Biochemist: A phenylalanine sits on one of the target's strands, near a run of acidic residues. The target is a DNA repair protein MmcB-related protein from Rhodobacterales, possibly a single domain, and the starting design is a 76-residue minibinder.

Target: MNTPGQRLARGTCRHLHTHGFVCLEEVIPTPGLRVDVMALGPKGKIWVVECKSSRADFMADGKWQNYLPWCDRFFWAVDTQFPTDLLPPDTGLIFADDYDAEIIRMGPDQKLPPPRRKSITHIFARAAALRLQALRDPNHLSLRI

Starting binder: MIEELIEKFLEEHPELKDYSPFVIAVLKLLVKSAKRTGDKEEALREALKFLKSEKVKNPDKALKFFEKAIEIAAKQ

Predicted complex (target, then binder):
């Protein structure tokens, strides 16, 4: 059974795939910070999407600005019933359900410095490879991450 | 295909340009849902739910546009 946040992430990832992005959920770009969706684009663009299912869910996250150094663009993904007035206006916004999404606004393009882009791309690739191995060989040590 | 249907629908109904990007995004989502499932009734229920929860100008007119687009999409 998927949580509301996991359903938003699925619809978001499905939509972003139609624009050439590949997505991972729950990436950790640095210790102590976990992003709901990280999307890697065709020219190395990196987008981060945080999925919020309710007012309480949003209010519990007081440190969302910590995501900004780890992406070119930052988006909230919410359903159509979410009180969008809560969201900072100078951020990206996506409406999603569990099957699809639509981008409402792009937010600022805060181009990553090249060394940070290289580091995040490496983290993304390692996360993808480890998760693929866990599917292929579930008894391997990768299950401990 | 579905993107072309949506673009054509928006071109044929320029009044939709007076609605917020939120309303347009929901229209697109529900059109895509109706195309995917063939279930126009579920998409219409979601449209009504959204329009009740959102302050829109001429909500009855907005609902008629949603109904029209959803029905076209569900037949594809």
């Amino acid at each position: 059974m998927n949580t509301p946040g996991q359903r938003l992430a699925r619809g978001t990832c499905r939509h972003l795939h139609t624009h050439g992005f590949v997505c991972l959920e729950e990436v950790i770009p640095t210790p102590g910070l976990r992003v709901d969706v990280m999307a890697l684009g065709p020219k190395g663009k990196i987008w981060v999407v945080e999925c919020k299912s309710s007012r309480a869910d949003f209010m519990a996250d007081g440190k969302w600005q910590n995501y900004l150094p780890w992406c070119d663009r930052f988006f909230w993904a919410v359903d159509t019933q979410f009180p969008t007035d809560l969201l900072p206006p100078d951020t990206g916004l996506i409406f999603a359900d569990d099957y699809d999404a639509e981008i409402i606004r792009m937010g600022p393009d805060q181009k990553l410095p090249p060394p940070r882009r290289k580091s995040i791309t490496h983290i993304f690739a390692r996360a993808a490879a480890l998760r693929l191995q866990a599917l292929r060989d579930p008894n391997h040590l990768s299950l401990r991450i | 295909m579905i993107e072309e249907l949506i673009e054509k629908f928006l071109e044929e109904h320029p009044e939709l340009k007076d609605y917020s990007p939120f309303v347009i995004a929901v229209l697109k989502l529900l059109v895509k849902s109706a195309k995917r499932t063939g279930d126009k009734e579920e998409a219409l229920r979601e449209a009504l739910k959204f329009l009740k929860s959102e302050k829109v100008k001429n909500p009855d007119k907005a609902l008629k546009f949603f109904e029209k687009a959803i029905e076209i999409a569900a037949k594809q």

Structural biologist: That residue is Phe95. The binder's third helix lies across it and reaches Asp100 and Glu102, while the fourth helix meets the target's loop at Gln81. Every structure and outcome here comes from a prediction model, not from measurement.

Biochemist: Is the binder's K28R variant expected to bind less well than the starting design?

Structural biologist: Yes, much weaker binding is predicted. Lys28, on the third helix, rests against the target's Glu102. Arginine keeps the charge, yet the model cannot place this binder reliably. Its broader tip may fit poorly there.

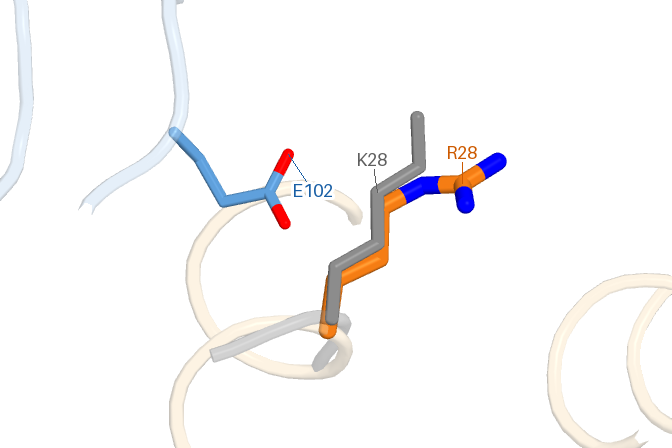
K28R beside Glu102, with the old side chain gray, the new one orange and target residues blue. Dashes in these pictures mark polar contacts in a single prediction; some don't hold up in repeat predictions, and the text doesn't count them.

Biochemist: What would you expect E54N to do to binding?

Structural biologist: Probably weaken it, by the prediction. Neither side chain at this fourth-helix position holds a steady contact with the target. The binder's Arg36 gains a salt bridge to the target's Asp97, so the contacts don't explain the decline.

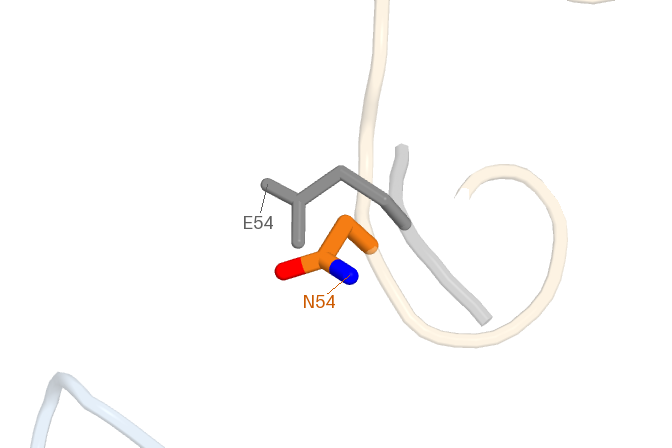
E54N, with no target residue close enough to draw.

Biochemist: Is the S53I variant predicted to be worse at binding than the current lead?

Structural biologist: Yes, it is predicted to be far worse. Ser53 hydrogen-bonds to the target's Gln81, whereas isoleucine only leans on it. The binder's Glu54 gains a hydrogen bond to Thr84, but its Lys32 loses its packing against Asp100 and Glu102 and its bond to the Ala101 backbone. I infer that this binder shifts at that end's expense.

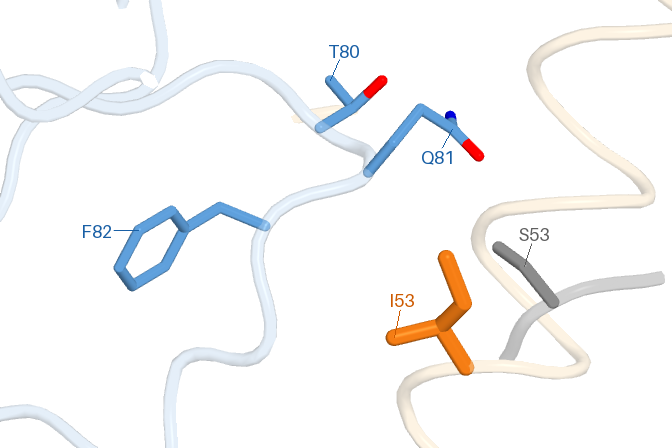
S53I near the target's Thr80, Gln81 and Phe82.

Biochemist: Would weaker binding be expected from K75N?

Structural biologist: Yes, weaker binding is predicted. This fifth-helix position makes no lasting contact before or after, so the interface offers no explanation.

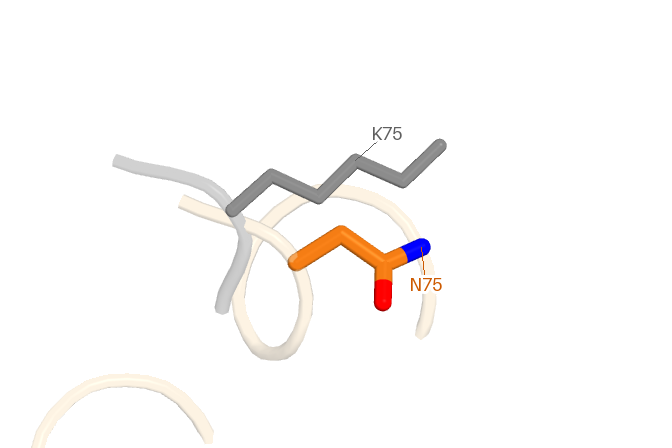
K75N, with no target residue within drawing range.

Biochemist: What should E46Q do, if anything?

Structural biologist: It is expected to weaken binding greatly. Glu46, on the fourth helix, has no regular partner on the target, yet with glutamine the placement becomes uncertain. The contacts don't say why.

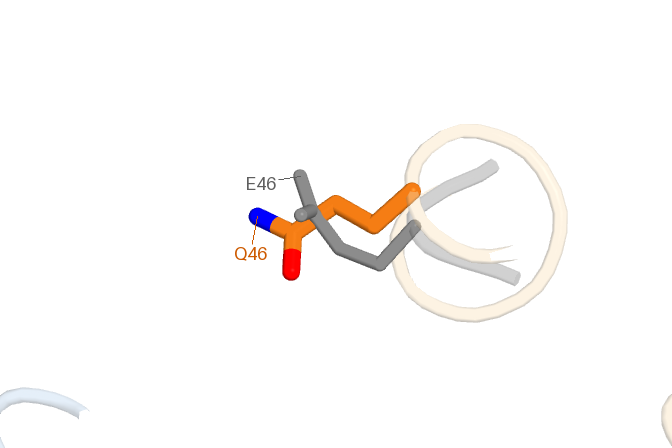
E46Q, with no target residue near enough to show.

Biochemist: Is F22I+A25R+V26M worse than the current lead?

Structural biologist: Yes, far worse in the prediction. On the third helix, Phe22 covers the target's Thr84, Leu93, Phe95 and Ile104, Ala25 meets Ile104, and Val26 meets Thr80 and Phe95. The variant has no dependable binding position. Longer side chains may crowd this largely hydrophobic patch, but no single change can be blamed.

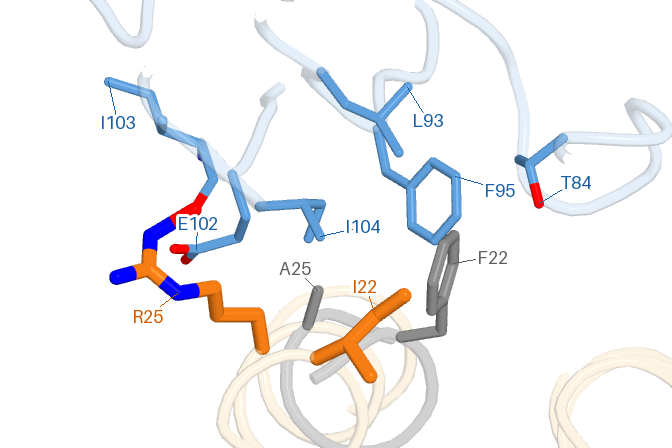
F22I and A25R near target residues including Leu93, Phe95 and Ile104.

Biochemist: Would V26A be expected to bind less well?

Structural biologist: No, much better binding is predicted, and it becomes the current lead. Alanine gives up the target's Thr80 but keeps Phe95, which the binder's Phe50 now reaches too. The smaller side chain plausibly lets both helices settle around that ring.

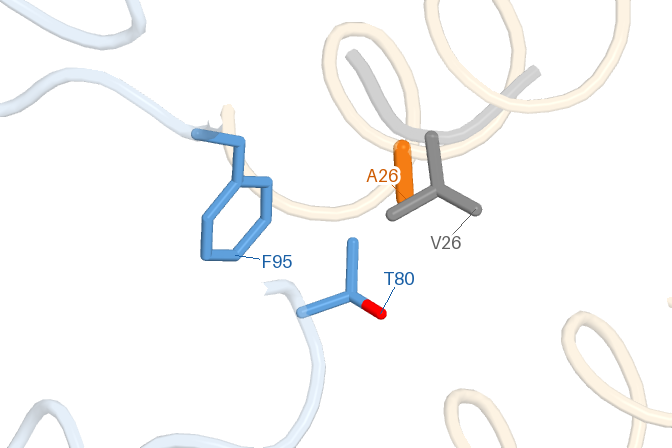
V26A beside the target's Thr80 and Phe95.

Biochemist: What would you expect of L29W?

Structural biologist: Much weaker binding is predicted. In the current lead, Leu29 sits mid-interface against the target's Phe95, Ala96, Asp97, Asp100 and Ala101. With tryptophan no convincing complex emerges, suggesting that the space is too tight for its rings.

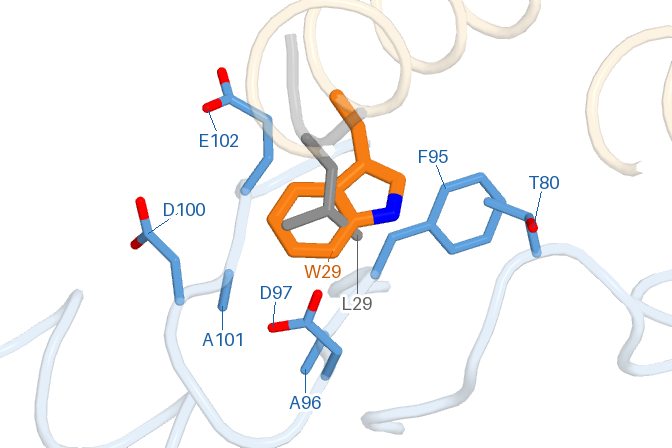
L29W among target residues including Phe95, Ala96, Asp97 and Ala101.

Biochemist: Is F22Q modelled as worse at binding?

Structural biologist: No, it is predicted to be better, and joins V26A in the current lead. Glutamine keeps the target's Phe95 and Ile104 while letting go of Thr84 and Leu93. A flexible, polar side chain may suit this spot, though the lost contacts alone don't explain a gain.

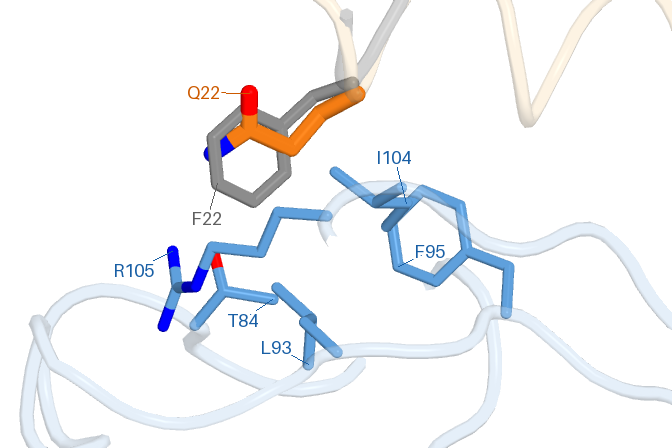
F22Q near the target's Thr84, Leu93, Phe95 and Ile104.

Biochemist: Is weaker binding predicted for Q22W+E46Q+F50Y?

Structural biologist: Yes, far weaker binding is expected. Trp22 touches the target's Thr84, Leu93 and Ile104 but leaves Phe95. Tyr50 keeps the phenylalanine's contacts with Thr80 and Phe95. Position 46 gains a backbone hydrogen bond to Gln81, and the binder's Glu54 bonds to Thr84, while its Leu29 loses Asp97. New contacts evidently need not help, and the blame cannot be divided.

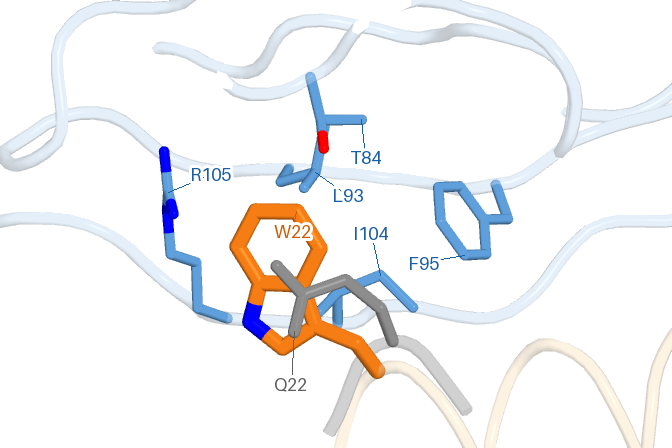
Q22W near the target's Thr84, Leu93, Phe95 and Ile104.

Biochemist: What would K32N do to the predicted strength of binding?

Structural biologist: Probably weaken it sharply. Lys32 forms salt bridges with the target's Asp100 and Glu102 and hydrogen-bonds to the Ala101 backbone. Asparagine manages only a hydrogen bond to Asp100, and a new one from the binder's Gln22 to Thr84 doesn't compensate. This acidic patch appears to need both reach and positive charge.

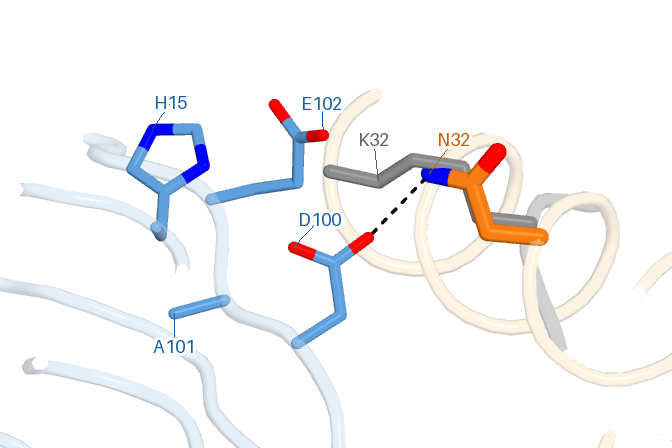
K32N facing the target's Asp100, Ala101 and Glu102.

Biochemist: Is A25Q+K32M+E46S worse than the current lead?

Structural biologist: Yes, it is computed to be far worse, with no trustworthy placement. Methionine cannot make Lys32's salt bridges, glutamine adds bulk where Ala25 meets the target's Ile104, and position 46 had no firm contact to lose. Losing the charge fits the previous trial, but isn't isolated here.

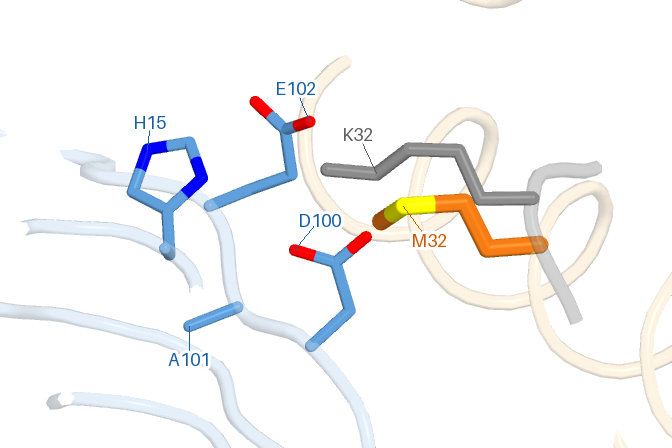
K32M, with the variant laid onto the earlier design's pose, near the target's Asp100, Ala101 and Glu102.

Biochemist: Would Q22Y+K28Y+F50T be expected to bind less well?

Structural biologist: Yes, much weaker binding is predicted, and the model settles on no arrangement. Threonine removes the ring lying against the target's Thr80 and Phe95, while tyrosines replace the lysine beside Glu102 and the glutamine beside Phe95 and Ile104. Any of these could matter.

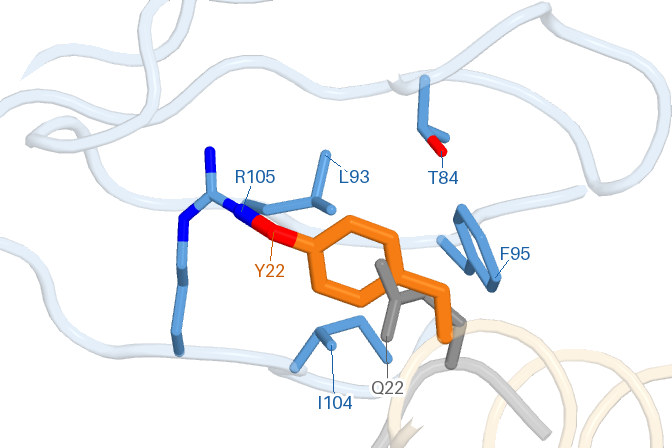
Q22Y near the target's Thr84, Leu93, Phe95 and Ile104.

Biochemist: What would you expect E46F to do?

Structural biologist: It is predicted to weaken binding. Glutamate makes no stable contact, and phenylalanine only grazes the target's Gln81. A mostly exposed hydrophobic ring may be unfavorable, but the contacts reveal little.

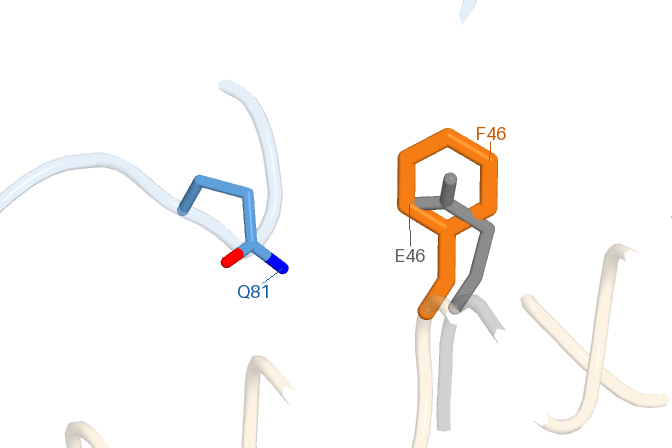
E46F beside the target's Gln81.

Biochemist: Is K28Y+L29Y+R36I computed to be worse at binding?

Structural biologist: Yes, far worse by prediction, with the binder's position unresolved. Arg36, on the third helix, forms a salt bridge with the target's Asp97 and lies against Tyr99. Isoleucine cannot make that bridge, Lys28's charge near Glu102 also goes, and a ring enters Leu29's snug site. Their effects can't be separated.

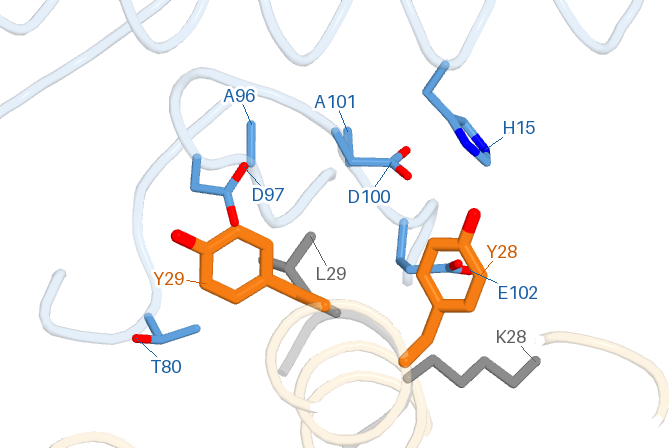
L29Y and K28Y, with the variant laid onto the earlier design's pose, near target residues including Asp97, Asp100 and Glu102.

Biochemist: Would weaker binding be expected from Q22R+L29Y+K32D?

Structural biologist: Yes, far weaker binding is predicted, again without a credible complex. Aspartate puts negative charge where Lys32 paired with the target's Asp100 and Glu102, tyrosine enlarges position 29, and arginine brings charge beside Phe95 and Ile104. Repulsion and crowding are plausible, though neither is isolated.

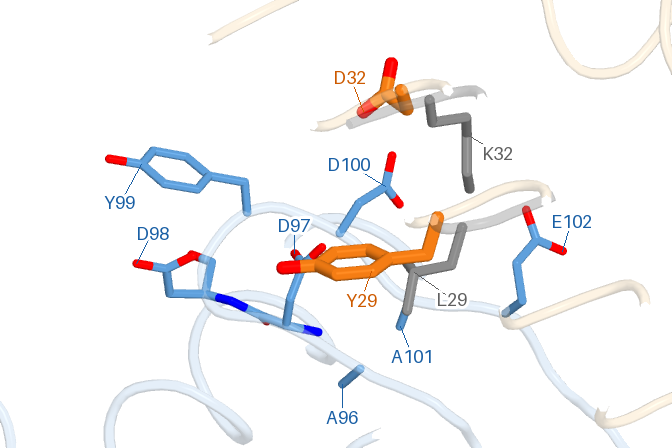
L29Y and K32D, with the variant laid onto the earlier design's pose, near target residues including Asp97, Asp100 and Glu102.

Biochemist: What would you expect of K40P+S53I+E54N?

Structural biologist: Stronger binding is predicted, so all three are kept. Position 40, on the fourth helix, stays clear of the target. Ser53 only brushes Thr80 and Gln81 in the current lead, whereas Ile53 rests on Gln81 and Pro83. Unlike the unengaged glutamate, Asn54 hydrogen-bonds to Thr84 and to the backbone of Phe82 and Thr84. The binder's Gln22 also bonds to Thr84, and its Glu46 gains a backbone bond to Gln81. S53I and E54N each fared badly alone in the starting design, so they may depend on each other, on the proline or on the earlier changes.

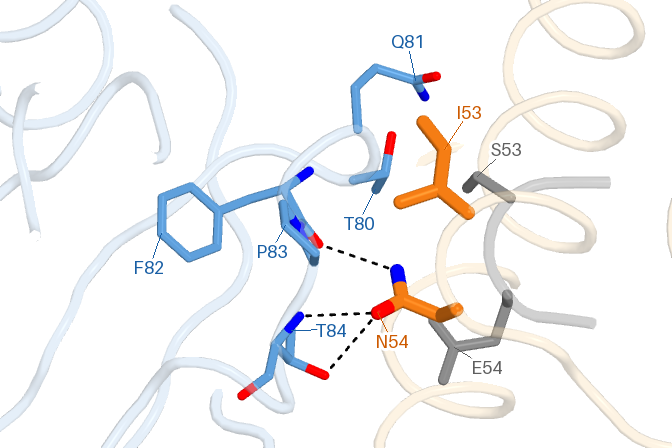
S53I and E54N along the target's Thr80, Gln81, Phe82, Pro83 and Thr84.

Biochemist: Which design comes out best overall?

Structural biologist: That one, carrying F22Q+V26A+K40P+S53I+E54N. It is predicted to bind far better than the start, with a confidently modelled interface.

Final binder: MIEELIEKFLEEHPELKDYSPQVIAALKLLVKSAKRTGDPEEALREALKFLKINKVKNPDKALKFFEKAIEIAAKQ

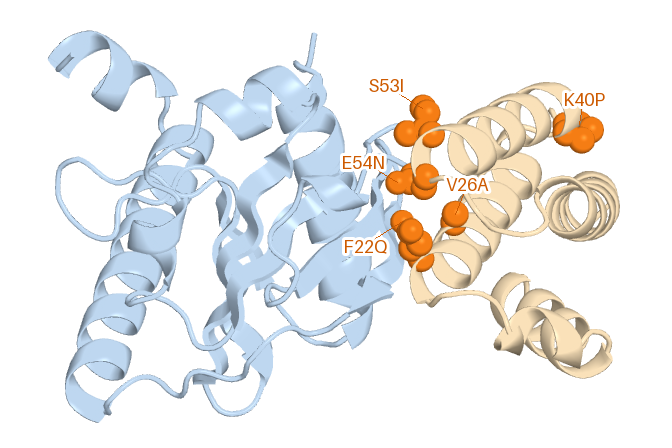
The whole final complex, target pale blue and binder pale orange, with side chains that differ from the start as orange spheres.

Biochemist: So what does this target want from a binder?

Structural biologist: Around the target's Phe95 and Ile104, the predictions favor a close, uncrowded fit: alanine at binder position 26, leucine at 29 and glutamine at 22. Ala25 and Phe50 complete that surface, though neither is tested alone. Facing Asp97, Asp100 and Glu102, they favor long, positive side chains, most clearly Lys32, along with Lys28 and Arg36. Along Gln81 to Thr84, they favor hydrophobic Ile53 and hydrogen-bonding Asn54, but only as part of the combination with Pro40.

They disfavor aromatic rings at 29, losing the lysine at 32, and even arginine at 28. They also disfavor the replacements tried for Glu46 and Lys75, so a side chain without target contacts is not necessarily free to change.